User: The target is an NTF2 fold domain-containing protein from Pseudomonadota: MKIHHWLLTCMFIYPSLAARADSGAQPVTEQQALRLTEIYVTQHYGKETAQAQKPYRVKKDGEHWIISGKPPKALGGNFRAVIGANGQLEKITHSK
The starting antibody Fv is: VH: EVQLEESGGGLVTPGGSLRLSCAASGYTFSSYYMSWVRQTPEKRLEWVAFINSSGSSTSYPDTVKGRFTISRDDAKNTLYLQMSSLQSEDTAMYYCTRIWQGGFAYWGRGTTLTVSS VL: QAVVTQESALTTSPGETVTLTCRSSTGVDAEYVLFNWVQEKPDHLFTGLIGATDNRFAGVPVRFSGSLIGGKAALTITGAQTEDEAIYFCALNFIITAVFGGGTKLTVL

Co-folded model of the target and the binder:
């Protein structure tokens, strides 16, 4: 008759909703990362570049978002941005 | 609960040096950008330093560049501000902040620096 | 360097909707910069409210909202409360730099 002990153990092991109340611990969403990237690309490379390279490609890599402009059909490059879990721009480059 | 606690403020004569510390708890310190912001006696807020999560990139306004150095020790969950060549205009309350989505989301209670003869 | 301009003071009453504004002197399109809002209450108590122009930080009351109105950043308090009496700072963020406005003192009578 050990069901009571198992339930108590699960209660103490499982993090409560209160333990997740840190408002700054939640990573940015894909949609937030895409919106932030558009702003960062505009600030770095201009509005025309940011708009011309849509739709953006998105890949999650650990706690980071890897976001790039649409690959060109011809010669020319695209942007690549690394967005941190907190929404900060960690790196941005543009290939040729 | 996120907590930031600054220390190391005090009275310094012009030209002097001082290091501020900020003890962080309640979150994964190594995952976040951090900043120092000061409030002058005139109640204006001025950003004075940024550091990224790895510590590989820092930024400063021209008013303190070359005199102030932000650093972090992730093993100790501590942010630092090394200040040198202090001037009367550096008199302020200094706050440690955690950055979130381009904003100053969490603030400490501040530590006071007074630069006076 | 950019100058960020805010109203110096505003007065409202409990239950009313009040909007604080924030404008950059650089003429940079407000849609392409990151604004954030910070509240200062007595005894040097600073709290972040809004990041990335319109993202309310978790734990911030839902009556606070951020937006763009007429080329300015705006902080709207829908149904102001007496505890909302504070100084509200706007900041303009450019990647890893920031410029603060002078702050708006909100009085709730």
């Amino acid at each position: 008759m050990k069901i009571h002990h198992w339930l108590l153990t699960c209660m103490f092991i499982y993090p409560s909703l209160a333990a997740r109340a840190d408002s700054g611990a939640q990573p940015v969403t894909e949609q937030q990362a895409l919106r932030l990237t558009e702003i960062y690309v505009t600030q770095h490379y201009g509005k025309e570049t940011a708009q011309a390279q849509k739709p953006y490609r998105v890949k999650k890599d650990g706690e980071h978002w890897i976001i790039s402009g649409k690959p060109p059909k011809a010669l020319g490059g695209n942007f690549r941005a690394v967005i941190g879990a907190n929404g900060q721009l960690e790196k941005i480059t543009h290939s040729k | 609960e996120v907590q930031l606690e600054e220390s190391g403020g005090g009275l310094v004569t012009p030209g002097g040096s001082l290091r501020l510390s900020c003890a962080a708890s309640g979150y994964t310190f190594s995952s976040y950008y951090m900043s120092w912001v000061r409030q002058t006696p005139e109640k204006r807020l001025e950003w004075v330093a940024f550091i990224n999560s790895s510590g590989s990139s820092t930024s400063y306004p021209d008013t303190v560049k070359g005199r102030f150095t932000i650093s972090r020790d992730d093993a100790k969950n501590t942010l630092y501000l090394q200040m040198s060549s202090l001037q009367s205009e550096d008199t302020a309350m200094y706050y440690c902040t955690r950055i979130w989505q381009g904003g100053f989301a969490y603030w400490g209670r501040g530590t006071t620096l007074t630069v006076s003869s | 360097q950019a100058v960020v301009t805010q109203e110096s003071a505003l007065t409202t009453s409990p239950g009313e909707t009040v909007t604080l504004t924030c404008r950059s002197s650089t003429g940079v399109d407000a849609e392409y910069v990151l604004f954030n809002w910070v509240q200062e209450k007595p005894d040097h108590l600073f709290t972040g409210l809004i990041g990335a122009t319109d993202n309310r930080f978790a734990g911030v009351p839902v009556r606070f909202s951020g937006s763009l109105i007429g080329g300015k950043a705006a902080l709207t308090i829908t149904g102001a409360q007496t505890e909302d009496e504070a100084i509200y700072f706007c900041a303009l963020n450019f990647i890893i730099t920031a410029v603060f406005g002078g702050g708006t003192k909100l009085t709730v009578l």
Where do they meet?

Reply: The heavy chain mainly covers target loops around D22–V28 and A85–L89, while the light chain lies along the helical stretch R35–K47. All structures and outcomes here are computed, with none measured experimentally. Binder residues are marked heavy or light, and unmarked ones are the target's. Numbering runs sequentially along each chain.

User: Heavy I99 rests against Q88, and light E31 grazes I39. Good or bad for binding: heavy I99N with light E31L?

Reply: Predicted to be bad. No reliable pose emerges, so contacts cannot explain the loss.

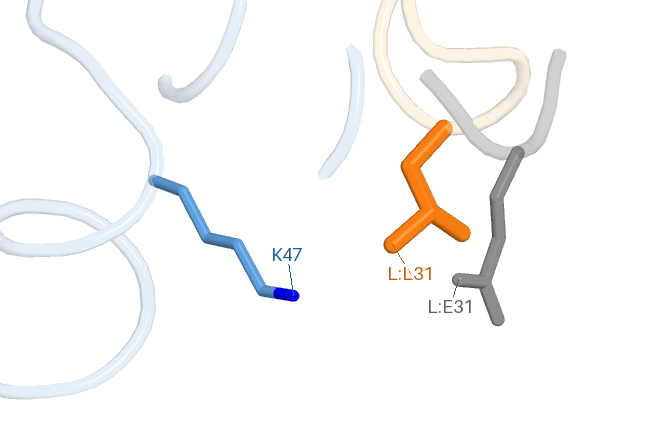
Light E31L overlaid on the baseline pose near K47, with the old side chain gray, the new orange and the target blue. In every panel, a dashed line is a polar contact in that particular model; the text goes by what most predictions agree on, which may be fewer bonds.

User: Light Y32 contacts T42, Q43 and K47, light D54 salt-bridges R35, and light F35 has no steady partner. Does binding survive light Y32R, F35A and D54S plus heavy I99E intact?

Reply: No, it is predicted to weaken, and the pose is uncertain. Lost packing or the missing salt bridge could contribute.

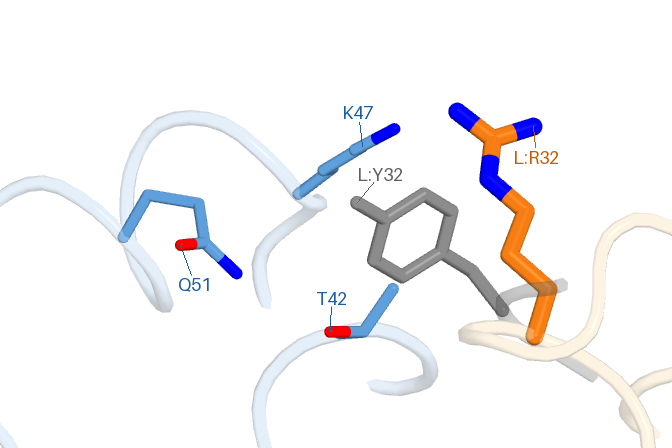
Light Y32R with target T42, K47 and Q51.

User: Light F57 has no steady contact. Would light F57Y hurt how this binder sticks?

Reply: No, likely no real effect. The tyrosine only brushes S23, and the start remains the baseline.

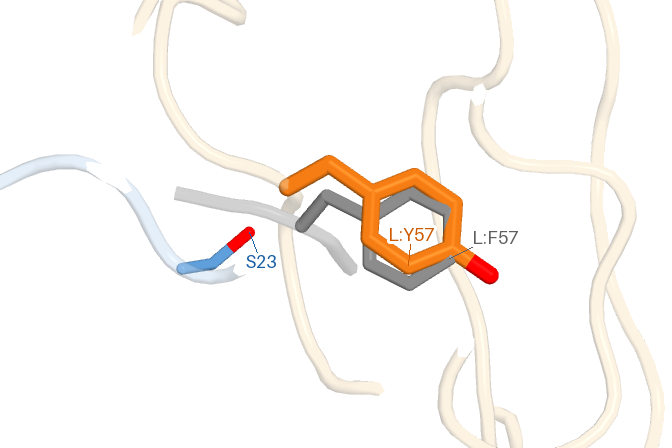
Light F57Y with target S23.

User: Heavy Y33 touches Q88, E90 and the L89 backbone, while light A52 skims R35 and L36. Would you expect heavy Y33W with light A52Y to destabilise the complex?

Reply: No, it is likely stabilised, and this becomes the baseline. Heavy W33 lies against Q88. Light Y52 meets L36 and G87 and hydrogen-bonds to the N86 and G87 backbone. Filling that space may help, though neither edit is isolated.

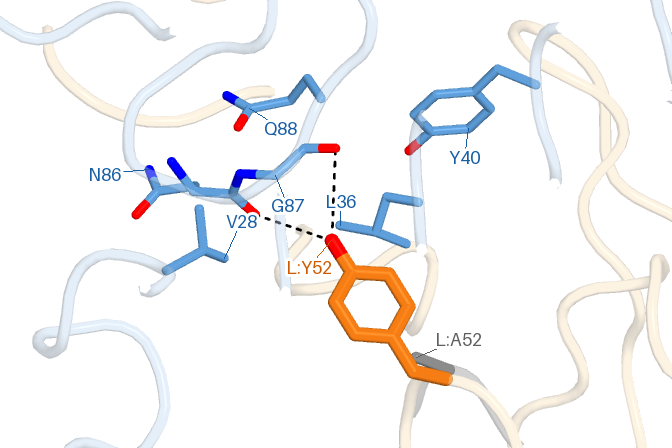
Light A52Y in the variant's pose, with target L36, N86 and G87.

User: Light Y32 now also reaches E38, I39 and Q51. Light L34 sits against L36, I39 and Y40, and heavy A105 has no steady contact. Could you tell me whether light Y32L and L34F with heavy W33Y and A105G improve affinity?

Reply: No, predicted affinity drops sharply, with no dependable pose. Reshaping both helix contacts may spoil the fit, but the heavy edits could share the blame.

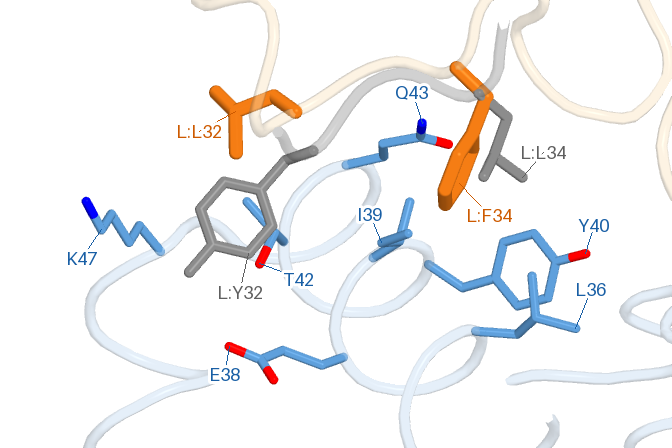
Light Y32L and L34F overlaid on the baseline pose, with target L36, I39, Y40 and T42.

User: Heavy Y32 touches N86 and hydrogen-bonds to the G24 and A25 backbone. Were the binder to carry heavy Y32H and W33Y with light Y32R and Y52A, how would it fare?

Reply: Likely far worse than the baseline. Several aromatic contacts change together, and without a trustworthy pose the cause stays open.

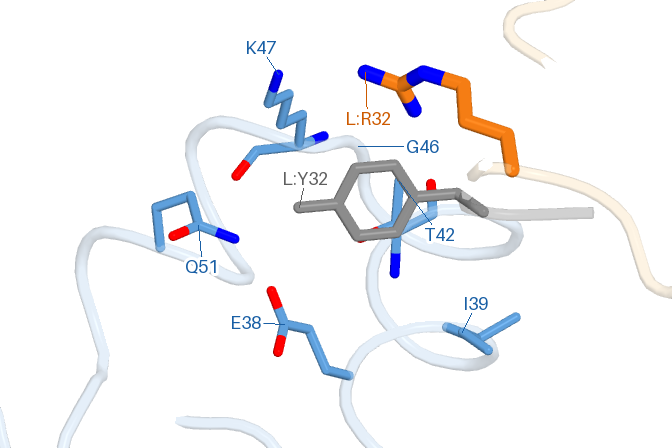
Light Y32R overlaid on the baseline pose, with target E38, I39, T42 and K47.

User: Heavy Y106 hydrogen-bonds to the A21–S23 backbone, and light Y52 to that of N86 and G87. Good or bad for binding: heavy Y106R with light Y52W?

Reply: Neither, by prediction, so neither edit is kept. Heavy R106 finds no steady partner, while light W52 lies against V28, L36, N86 and G87. The broader ring may offset the lost hydrogen bonds.

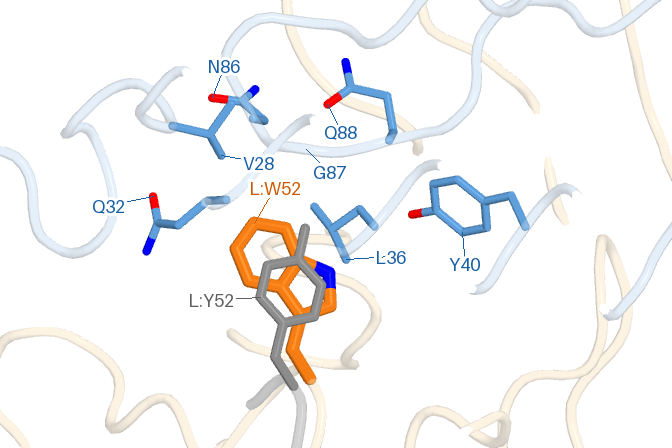
Light Y52W with target V28, L36, N86 and G87.

User: Heavy Y32 still contacts G24, A25 and N86. Does binding survive heavy Y32H alone intact?

Reply: Yes, it is predicted intact, and the baseline stays. The histidine makes no steady contact, suggesting that this tyrosine is dispensable.

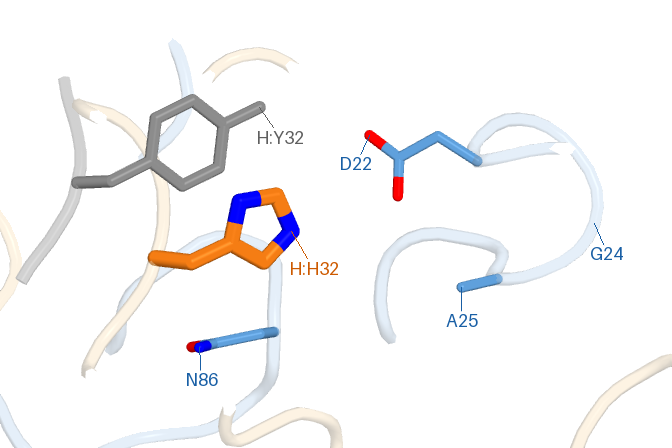
Heavy Y32H with target G24, A25 and N86.

User: Light Y32's side chain hydrogen-bonds to E38 and Q51, while heavy A105 remains unengaged. Would light Y32F with heavy A105D hurt binding?

Reply: No, likely no real effect, leaving the baseline unchanged. Light F32 retains the packing against E38, I39, T42 and K47, and heavy D105 hydrogen-bonds to S23. The ring seems to matter more than its hydroxyl.

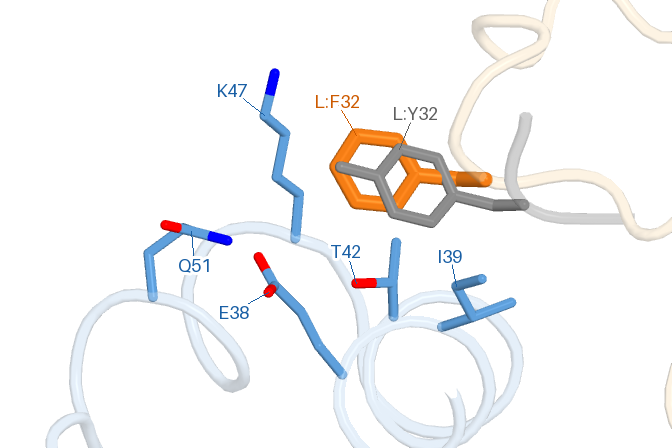
Light Y32F with target E38, I39, T42, K47 and Q51.

User: Heavy R98 salt-bridges D22, and light A58 touches S23. Would you expect heavy R98Y with light A58W to destabilise the complex?

Reply: No, stability likely stays the same, as does the baseline. Heavy Y98 hydrogen-bonds to D22 and light W58 leans on G24, perhaps compensating for the lost charge pair.

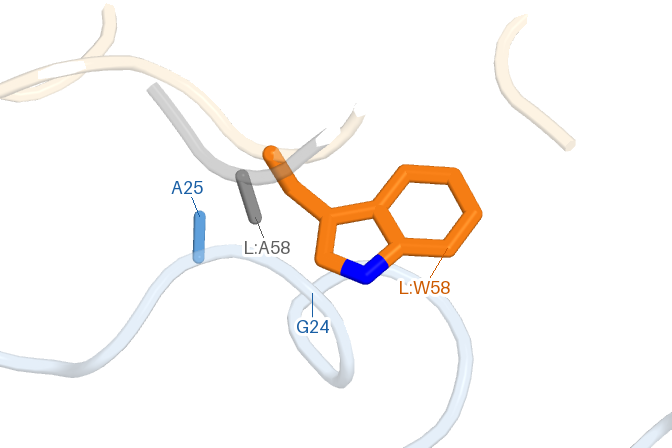
Light A58W in the variant's pose, with target G24 and A25.

User: Heavy Q101 only grazes V28, Q32 and N86, light Y52 sits against L36 and G87, and light F57 brushes S23. Could you tell me whether heavy Y32H and Q101Y with light Y52A and F57Y improve affinity?

Reply: Yes, predicted affinity improves greatly, and all four enter the baseline. Heavy Y101 nestles against V28, Q32 and L36, hydrogen-bonds to R35 and pairs backbones with N86. Light A52's backbone bonds to R35, heavy H32 touches N86, and light Y57 has no steady contact. Heavy Y101 plausibly takes over the surface at L36 that light Y52 vacates, though its contribution is not isolated.

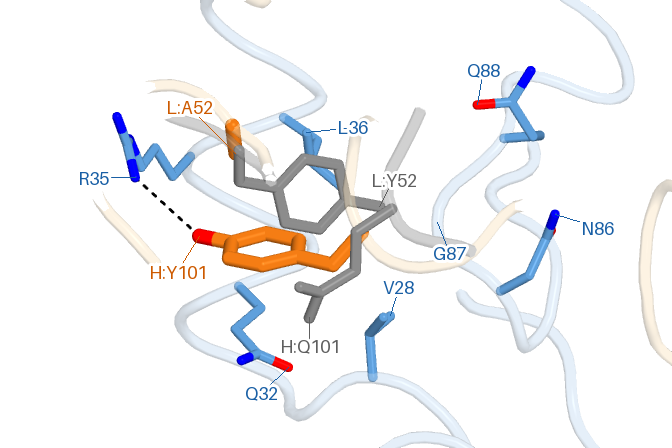
Heavy Q101Y and light Y52A with target V28, Q32, R35, L36 and N86.

User: Heavy H32 meets N86, and light Y32 covers I39, T42 and K47. Were the binder to carry heavy H32L and light Y32A, how would it fare?

Reply: Likely worse than the baseline. Heavy L32 hardly reaches N86, and light A32 keeps only T42 and its backbone bond to Q43. A methyl probably covers too little of the helix.

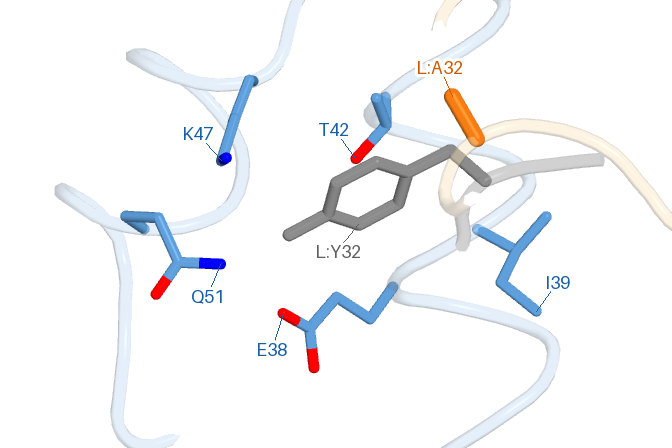
Light Y32A with target I39, T42 and K47.

User: Heavy A105 still lacks a steady partner. Good or bad for binding: heavy A105D alone?

Reply: Predicted to be good, and it joins the baseline. Heavy D105 sits near the like-charged D22, which does not explain a gain. However, heavy R98 regains its salt bridge to D22, heavy V2 touches D22, and heavy Y106 bonds to the A21 backbone. The benefit may be indirect and depend on context, since the earlier pairing with light Y32F is neutral.

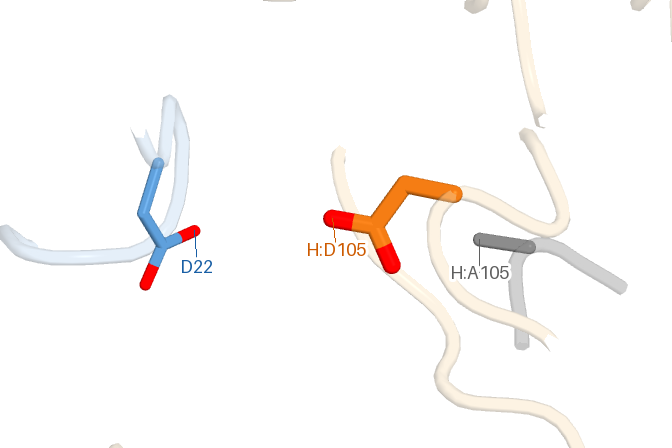
Heavy A105D with target D22.

User: Heavy W100 spans S23, G24, V28 and N86. Does binding survive heavy W100E intact?

Reply: No, it is predicted to weaken greatly. Heavy E100 keeps only N86, and the pose shifts. A smaller, charged side chain probably cannot bridge both loops as the broad indole does.

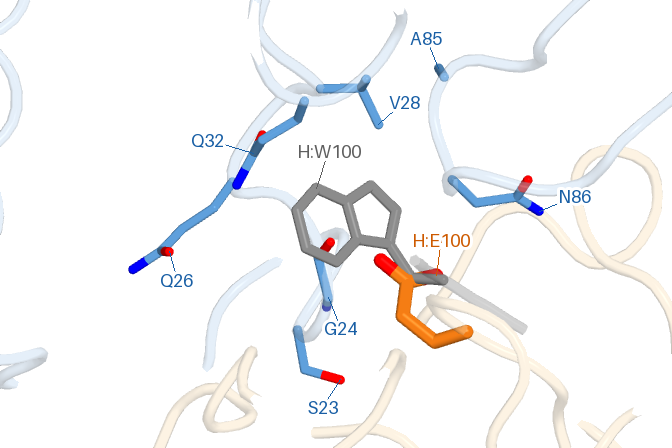
Heavy W100E with target S23, G24, V28 and N86.

User: Heavy I99 contacts N86 and Q88, and heavy Y101 contacts Q32, R35, L36 and N86. Light V33 skims Q43, and light T53 skims R35. Would heavy I99S and Y101L with light V33T and T53Y hurt binding?

Reply: Yes, they are predicted to hurt. Heavy S99 loses the backbone bond to N86, and heavy L101 keeps its packing but loses R35. Light T33 changes little, while light Y53 engages R35, apparently too little to repay the losses.

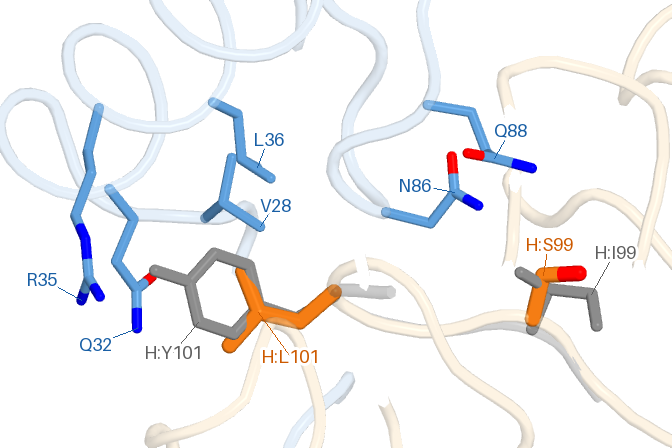
Heavy Y101L and I99S with target Q32, R35, L36, N86 and Q88.

User: Light Y32 lies across E38, I39, T42 and K47, and light Y57 brushes S23. Would you expect light Y32R and Y57F to destabilise the complex?

Reply: Yes, it is likely destabilised. Light R32 retains just T42 and the backbone bond to Q43, while light F57 still brushes S23. Losing the ring is the likelier cause, as light F57Y alone is neutral in the starting design.

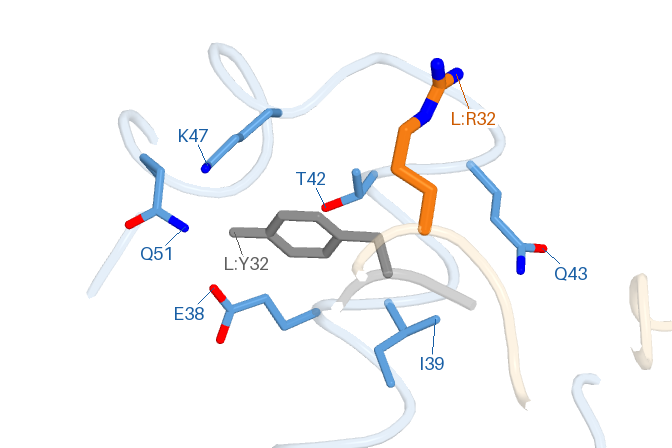
Light Y32R with target E38, I39, T42, Q43 and K47.

User: Heavy Y101's side chain engages Q32, R35 and L36, and light I95 rests on Y40 and L89. Could you tell me whether heavy Y101G with light I95L improves affinity?

Reply: No, predicted affinity drops. The pose shifts, heavy G101 keeps only the backbone bond with N86, and light L95 moves to Q43 and H44. Lost ring packing and glycine's flexibility may both cost, as may the light edit.

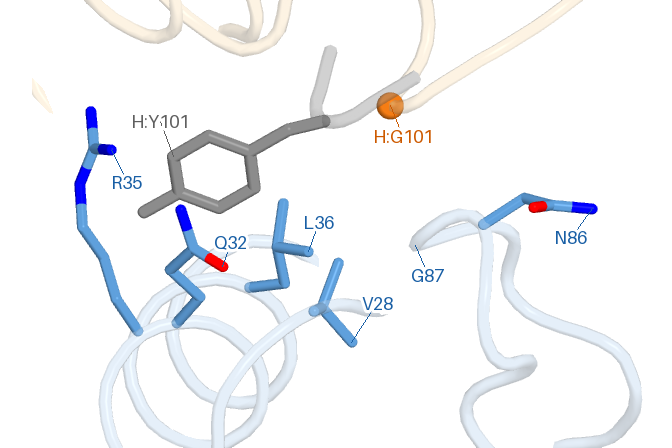
Heavy Y101G with target Q32, R35, L36 and N86.

User: Heavy W100 links S23, G24 and V28 with N86. Were the binder to carry heavy W100L, how would it fare?

Reply: Likely far worse than the baseline. Heavy L100 reaches only A25 and N86, and heavy R98 loses its salt bridge. With both leucine and glutamate faring poorly, the site appears to need the indole's breadth, beyond mere hydrophobicity.

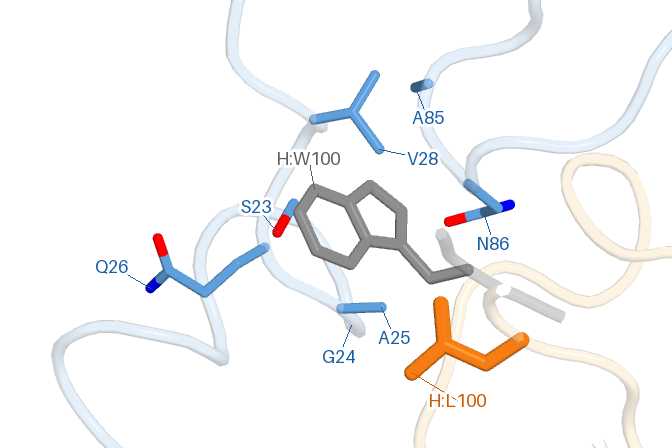
Heavy W100L with target S23, G24, A25, V28 and N86.

User: Which design is best overall?

Reply: The baseline carrying heavy Y32H, Y33W, Q101Y and A105D plus light F57Y. It is predicted to bind far better than the start, with a confidently modelled interface: VH: EVQLEESGGGLVTPGGSLRLSCAASGYTFSSHWMSWVRQTPEKRLEWVAFINSSGSSTSYPDTVKGRFTISRDDAKNTLYLQMSSLQSEDTAMYYCTRIWYGGFDYWGRGTTLTVSS VL: QAVVTQESALTTSPGETVTLTCRSSTGVDAEYVLFNWVQEKPDHLFTGLIGATDNRYAGVPVRFSGSLIGGKAALTITGAQTEDEAIYFCALNFIITAVFGGGTKLTVL

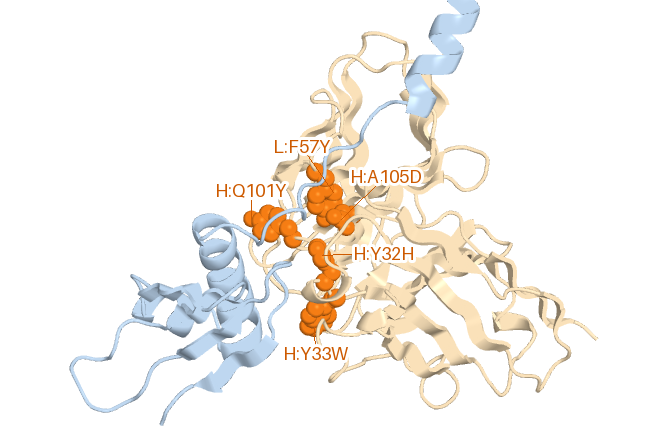
The final complex, with the target pale blue, the binder pale orange and side chains changed from the start as orange spheres.

User: What does this target want from a binder?

Reply: The predictions favor aromatic anchors: tryptophan at heavy 100 between the G24 and N86 loops, tyrosine at heavy 101 against Q32, R35 and L36, and tyrosine or perhaps phenylalanine at light 32 along the helix. Around them, the best model keeps aliphatic packing from heavy I99, light L34 and light I95, heavy W33 against Q88 and E90, and salt bridges from heavy R98 to D22 and light D54 to R35, though none is tested alone. Aspartate at heavy 105 is favored in this setting, while heavy 32 and light 57 tolerate conservative changes. Avoid trading the anchor rings for small, aliphatic or charged side chains, since every variant that does so is predicted to bind worse.